Binder edits against a CMP/dCMP-type deaminase domain

The target is a eukaryotic CMP/dCMP-type deaminase domain-containing protein, possibly one domain of it: MVRQGTYRVVYDCDGDDELEKAFEFMNLAILQAYMSVNVNTAFNVGSVIVIDDVVSSTGYSRELEGNKHSTECALEKLDNIRMARGAVLYTTLEPCSYRLSGKKSCAQRIIECGFQKVFFGVKEPDTFSRCEGVSVLVSAGIDVVCMKMLEEACLEPNRSLLNRDYL

The starting design is a 66-residue minibinder: MSEVKSPRMRRRNARLAQRLTRIINAILAIDTELQARGDPRALTDHQHRGHQLFVALLERQIAELR

Predicted starting complex, target first:
């Protein structure tokens, strides 16, 4: 029997200790997104890796050479990649499930590293991309939580790009 | 039309606001220490602007929690 993960969308913390911690870690991921240097062709994303309630790594879009996504940067900055086994990822936007470059997607990397759970704030619209990060992670047995109450905050590091597209 | 918040909700929101306030204070302390050391390369102009925008966002979230 193959165990599937769960997918939840939450609109407040509802007194849940895990969600109150996630609220804090998600805001640290938002800080990371603000560190990204703006480009016209991609979003600013921030990621935080937490192990035993301790922030063990951070990453932001294009932090490292090679046009790397925030999760990829956070993983590369870990002292030992095996530390990610059972870890929790907090990231501002839904992890990508496909890359045009042919490189592994962030969703594939998350699965291979053995993360237990992923929190994110913004579900990408599937009308423009084949963003199936949630379904890929859930099918691999990873629990996924969309923190909807932080959606606007997770978008704020991208306001200049979003305003340009909608003017 | 504003929603009346229960005492339990107000206590939870106070805890969340305290978490955000601690983050703000940590950012401000880091910025102050780097300025005092006189190392202009410890924080790029972009990173400093990012800190300012982030603190403003956290202050907005704190206001909404109250």
């Amino acid at each position: 029997m193959v165990r599937q993960g769960t997918y939840r969308v939450v609109y407040d913390c509802d007194g849940d200790d895990e969600l109150e911690k996630a609220f804090e870690f998600m805001n640290l991921a938002i800080l990371q997104a603000y560190m990204s240097v703006n480009v016209n062709t991609a979003f600013n994303v921030g990621s935080v890796i937490v192990i035993d309630d301790v922030v063990s790594s951070t990453g932001y879009s294009r932090e490292l050479e090679g046009n790397k996504h925030s999760t990829e940067c956070a993983l590369e900055k870990l002292d030992n990649i095996r530390m990610a086994r059972g870890a929790v990822l907090y990231t501002t936007l839904e992890p990508c499930s496909y890359r045009l470059s042919g490189k592994k997607s962030c969703a594939q990397r998350i699965i291979e590293c053995g993360f237990q759970k992923v929190f994110f704030g913004v579900k990408e619209p599937d009308t423009f991309s084949r963003c199936e990060g949630v379904s890929v992670l859930v099918s691999a047995g990873i629990d996924v939580v969309c923190m909807k109450m932080l959606e606007e905050a997770c978008l704020e590091p991208n306001r200049s790009l979003l305003n340009r597209d909608y003017l | 039309m504003s929603e009346v918040k229960s005492p339990r909700m107000r206590r939870r929101n106070a805890r969340l606001a305290q978490r955000l306030t601690r983050i703000i204070n940590a950012i401000l302390a880091i910025d102050t220490e780097l300025q005092a050391r006189g190392d202009p390369r410890a924080l790029t102009d972009h990173q400093h602007r990012g800190h300012q925008l982030f603190v403003a966002l956290l202050e907005r979230q704190i206001a909404e929690l109250r």

Every structure and outcome here comes from computer prediction, not measurement. The binder's first helix lies along an acidic stretch of the target, from Asp12 to Glu24, and reaches Leu28 and Leu31. Its second helix covers a largely hydrophobic surface around target Ile30, Leu31, Tyr34 and Met35, bordered by Asn27 and Glu156. Each mutant is made from the working design, the best so far, and compared with it.

1. Phe54Met edits the binder's second helix, where the phenylalanine rests against target Asn27, Ile30, Leu31 and Tyr34. Would adopting this mutant improve binding? Prediction: No, it is a large setback. The mutant has no reliable placement on the target. A flexible methionine may anchor this design less well than a broad, rigid ring. The starting sequence remains the working design.

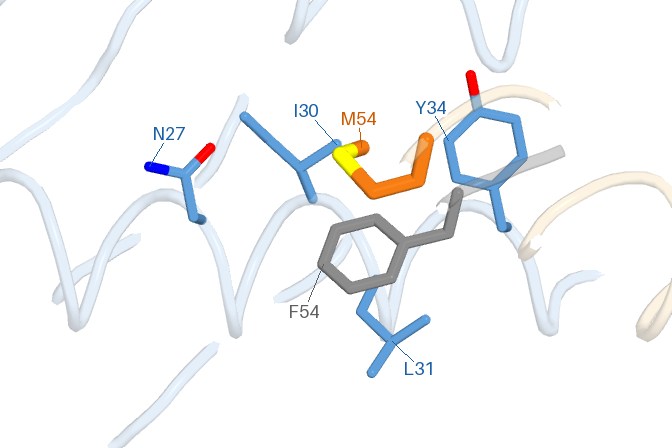
Phe54Met beside target Asn27, Ile30, Leu31 and Tyr34, with the old side chain in gray, the new one in orange and target residues in blue. Throughout, dashed lines are the polar contacts of just the one model drawn; the text follows the consensus of the predictions, so the two can differ.

2. Leu53Lys replaces a second-helix leucine that touches target Tyr34. How does it compare with the working design? Prediction: It probably matches it, and the edit is not kept. Lysine also contacts Tyr34, plausibly because its hydrocarbon stem can lie against the ring while its charge stays in water.

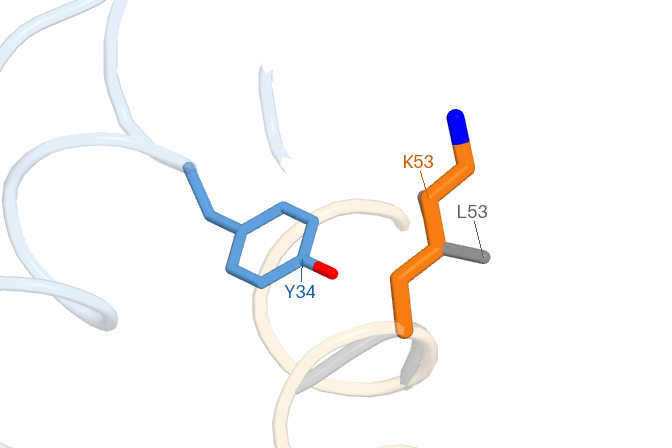
Leu53Lys shown with target Tyr34.

3. Leu16Ile alters a first-helix residue that sits against target Cys13, Glu20 and Phe23. True or false: the mutant would outperform the working design. Prediction: False, it would fall far short, and it is set aside. No dependable binding arrangement emerges. Isoleucine has the same size as leucine but branches closer to the backbone, a shape that may fit poorly with the helix positioned as it is here.

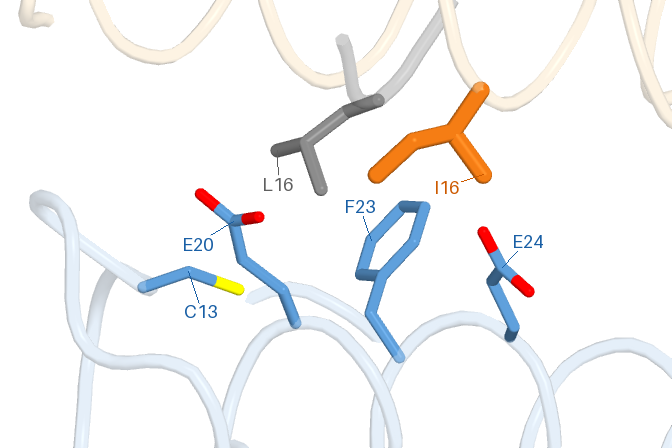
Leu16Ile among target Cys13, Glu20, Phe23 and Glu24.

4. Leu57Ile changes the second-helix leucine lodged against target Tyr34, Ala153 and Glu156. Would switching to it be an improvement? Prediction: No, it is a major step back, so Leu57 stays. How the mutant sits on the target is uncertain. The site likely needs leucine's bulk farther from the backbone, and isoleucine is also somewhat less favorable in a helix.

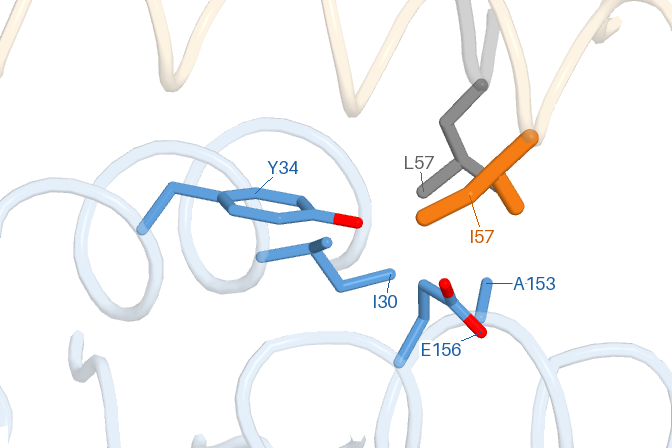
Leu57Ile with target Ile30, Tyr34, Ala153 and Glu156.

5. Leu53Met returns to the binder leucine beside target Tyr34. How does this edit affect the binder? Prediction: It probably underperforms the working design by a wide margin and is dropped. Methionine still touches Tyr34, just as leucine and lysine do, so the contacts do not explain the loss.

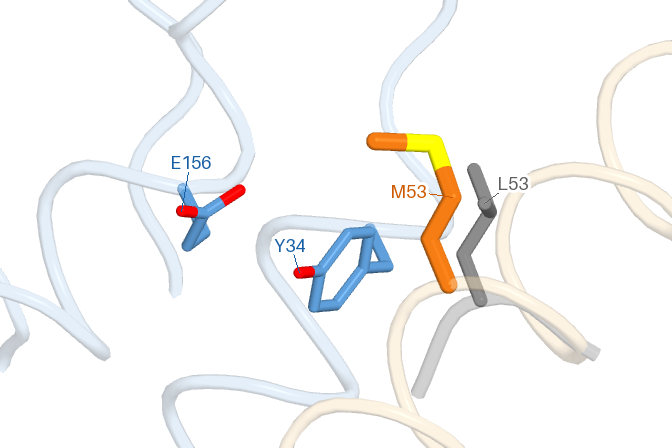
Leu53Met near target Tyr34 and Glu156.

6. Arg12Phe replaces a first-helix arginine that forms a salt bridge with target Asp12 and touches target Cys13. True or false: this mutant would bind better. Prediction: False, it would do much worse, and Arg12 stays. The phenylalanine meets target Gly15 instead, and binder Ile23 loses contact with target Leu28. An uncharged ring is probably a poor partner for this acidic loop.

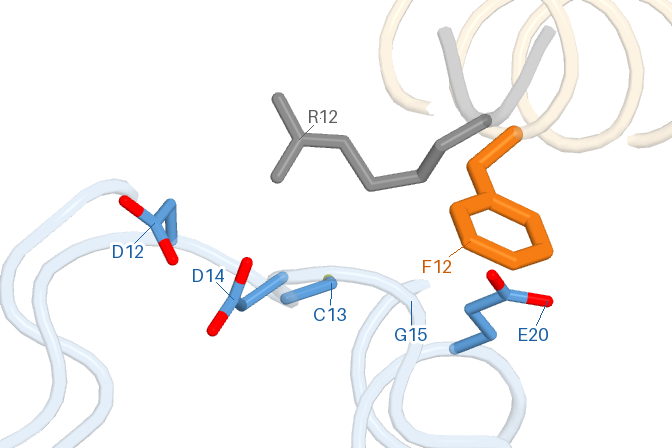
Arg12Phe with target Asp12, Cys13, Asp14, Gly15 and Glu20.

7. Arg12Gln puts a neutral, polar side chain in place of the same arginine, the partner of target Asp12 and Cys13. Would it improve on the working design? Prediction: No, it is a severe setback and is discarded. The mutant cannot be placed with confidence. Taken with the phenylalanine result, this suggests that the position needs arginine's charge or reach, and that polarity alone is insufficient.

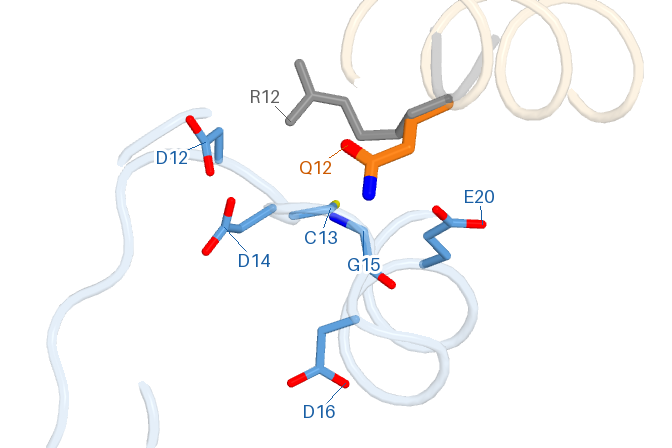
Arg12Gln laid onto the earlier design's pose, near target Asp12, Cys13, Asp14, Gly15, Asp16 and Glu20.

8. Asn13Leu changes a first-helix asparagine that has no consistent contact with the target. How does the mutant compare? Prediction: It probably outperforms the working design, and it takes over that role. Leucine nestles against target Cys13 and Phe23, likely covering a hydrophobic patch that asparagine left unused. The binder also shifts: its Met1 reaches target Phe23 and Met149, and its Glu3 meets target Tyr11. The gain comes even though binder Arg12 and Arg15 lose their salt bridges to target Asp12 and Glu20, respectively, and binder Arg19 no longer nestles against target Glu24.

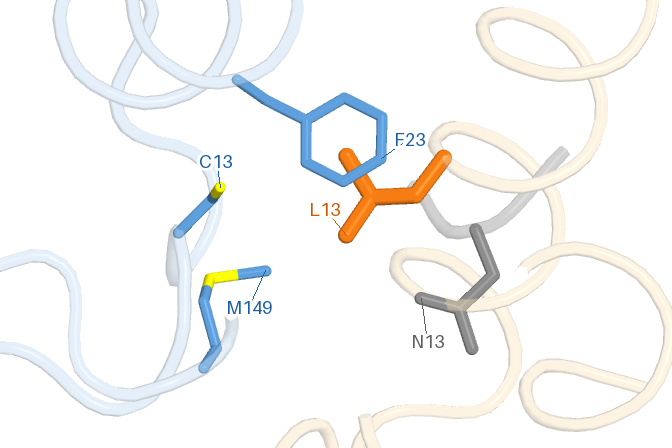
Asn13Leu with target Cys13, Phe23 and Met149.

9. Arg60His, made with Leu13 now in place, edits the second-helix arginine that forms a salt bridge with target Glu156. True or false: the mutant would outperform the working design. Prediction: False, it would do far worse, so Arg60 is retained. No trustworthy model of the complex results. Histidine is shorter and mostly uncharged at neutral pH, so it probably cannot sustain the ion pair.

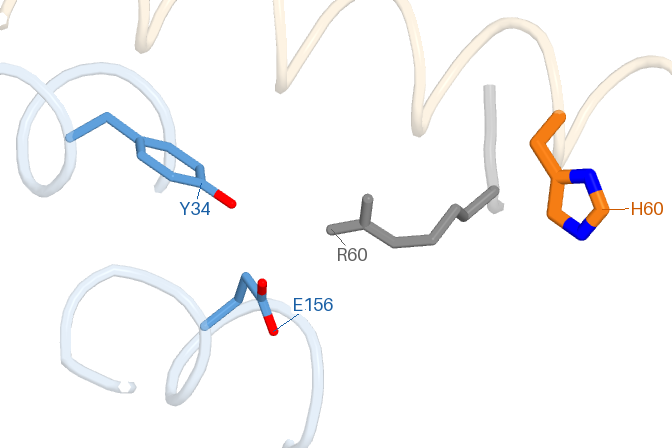
Arg60His near target Tyr34 and Glu156.

10. Phe54Met is now tried alongside Leu13, with the original ring still contacting target Asn27, Ile30, Leu31 and Tyr34. Would the swap help? Prediction: No, it is again a large setback and is not kept. The binder's position becomes uncertain, which suggests that this design also relies on the ring as an anchor.

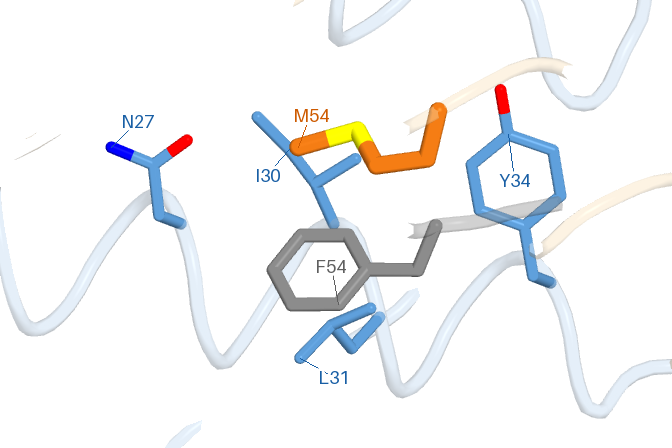
Phe54Met with target Asn27, Ile30, Leu31 and Tyr34.

11. Leu16Ile is also tried alongside Leu13. In this design, binder Leu16 touches only target Phe23. How does the edit affect the binder? Prediction: It probably outperforms the working design and is carried forward. Isoleucine contacts target Glu20, Phe23 and Glu24. The same edit is strongly unfavorable in mutant 3, and the two backgrounds differ only at position 13. The shift that comes with Leu13 likely creates a space that suits isoleucine's shape.

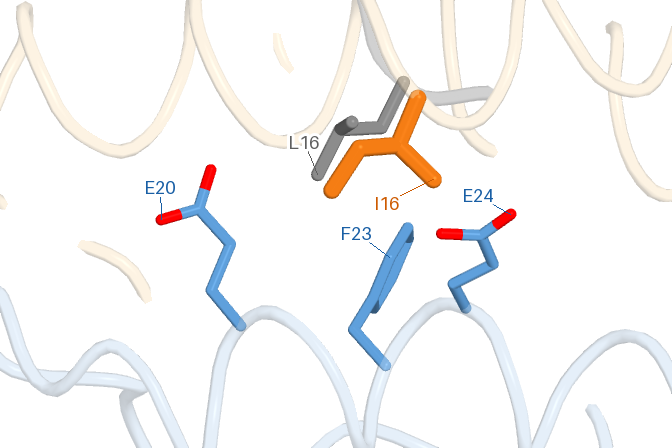
Leu16Ile with target Glu20, Phe23 and Glu24.

12. Phe54Met is made in the design carrying Asn13Leu/Leu16Ile, where the phenylalanine still lies against target Asn27, Ile30, Leu31 and Tyr34. True or false: this mutant would bind better. Prediction: False, the two would roughly tie, and Phe54 stays. Methionine keeps the ring's partners. Binder Leu58 gains contact with target Asn27, while binder Leu57 loses target Ile30, Tyr34 and Glu156. A better-seated first helix may make the binder less dependent on the ring.

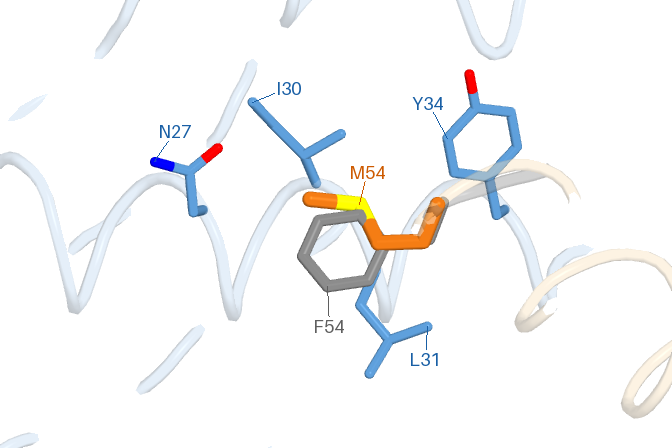
Phe54Met against target Asn27, Ile30, Leu31 and Tyr34.

13. Lys5Arg edits the binder's N-terminal loop, where the lysine's backbone forms a hydrogen bond with target Asp12. Would adopting it be an improvement? Prediction: No, it is a lateral change and is not kept. Arginine makes the same bond, as might be expected of an interaction that uses the main chain.

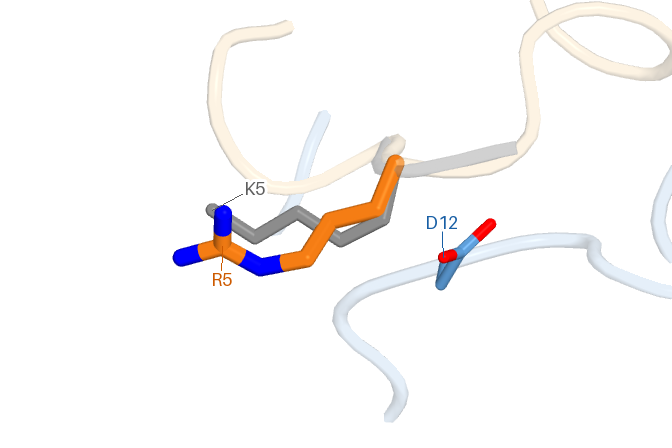
Lys5Arg beside target Asp12.

14. Gln61Asn shortens a second-helix side chain that forms a hydrogen bond with target Asn27. How does the mutant compare with the working design? Prediction: It probably performs far worse, so Gln61 remains. No convincing bound arrangement is found. Asparagine keeps the amide but is a carbon shorter, so it may fail to reach Asn27, and it is also a poorer helix former.

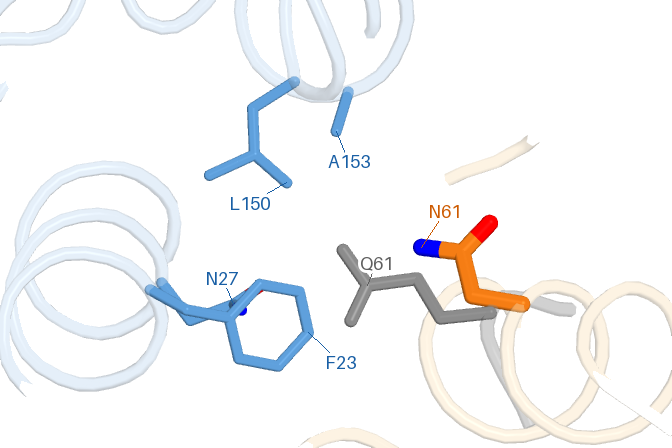
Gln61Asn laid onto the earlier design's pose, near target Phe23, Asn27, Leu150 and Ala153.

15. Lys5Asn removes the charge from the loop residue whose backbone bonds to target Asp12. True or false: the mutant would outperform the working design. Prediction: False, they would be about level, and Lys5 stays. Asparagine touches target Asp12 and forms a hydrogen bond to the backbone of target Cys13. Binder Ser6 gains hydrogen bonds to target Asp14, binder Met9 trades target Gly15 for Asp14, and binder Glu3 loses target Tyr11. The loop seems able to settle in different, comparably useful ways.

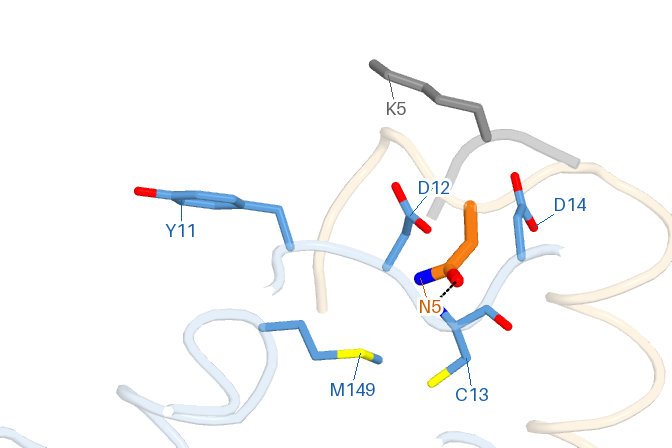
Lys5Asn with target Tyr11, Asp12, Cys13, Asp14 and Met149.

16. Leu13Ile changes the first-helix leucine that rests against target Cys13 and Phe23. Would switching to this mutant improve binding? Prediction: No, it is a large setback, and Leu13 is retained. Isoleucine keeps Phe23 but loses Cys13. Binder Arg8 gains a salt bridge with target Asp14, but binder Glu3 lets go of target Tyr11, and binder Val4 and Lys5 release target Asp12. Leucine's shape probably lets it span the patch and helps keep the N-terminal loop seated.

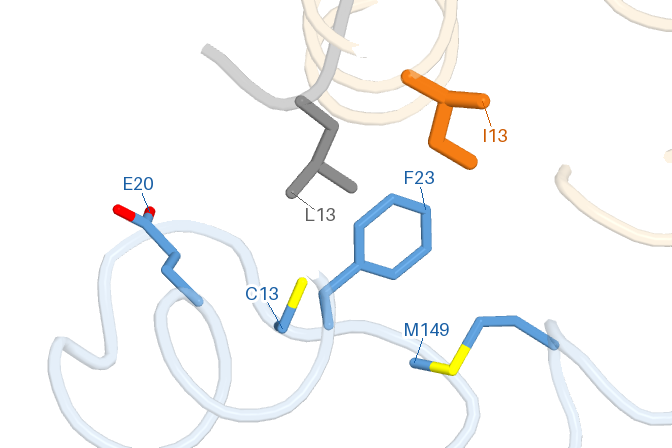
Leu13Ile with target Cys13, Glu20, Phe23 and Met149.

The best design overall carries Asn13Leu/Leu16Ile and is predicted to bind better than the start, with a confidently modelled interface: MSEVKSPRMRRRLARIAQRLTRIINAILAIDTELQARGDPRALTDHQHRGHQLFVALLERQIAELR

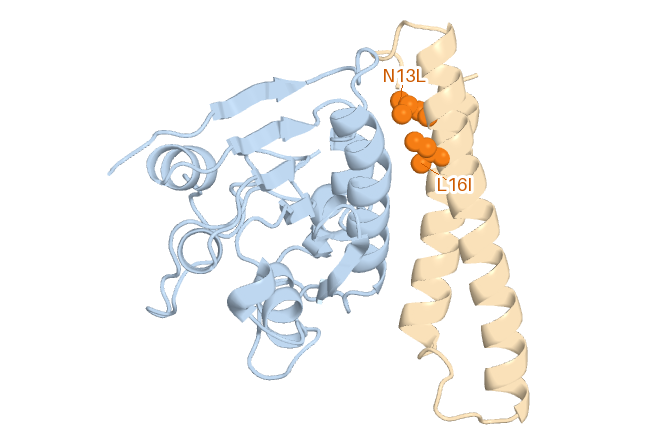
The whole final complex, with the target in pale blue, the binder in pale orange and the side chains that differ from the start as orange spheres.

On the first helix, the predictions favor closely fitted hydrophobic side chains around target Phe23. Binder position 13 does best with leucine, which also reaches target Cys13, and position 16 prefers isoleucine only once Leu13 is present. Binder Arg12 and Arg19 complement the nearby acids, pairing with target Glu20 and Glu24 in the final model.

On the second helix, the predictions favor phenylalanine at binder position 54 and leucine at 57, covering the surface around target Ile30 and Tyr34. Long polar side chains complete this face, with binder Arg60 reaching target Glu156 and binder Gln61 reaching target Asn27. There appears to be more freedom at binder position 5, which accepts arginine or asparagine, and at 53, which accepts lysine in the starting design.

The edits predicted to be costly are isoleucine at 13 or 57, methionine at 53, histidine at 60, asparagine at 61 and, in the starting design, phenylalanine or glutamine at 12. Methionine at 54 is tolerated only with both first-helix edits in place, and offers no expected gain. On this target, even chemically similar residues can fare very differently, and an edit's predicted effect can change with the rest of the binder.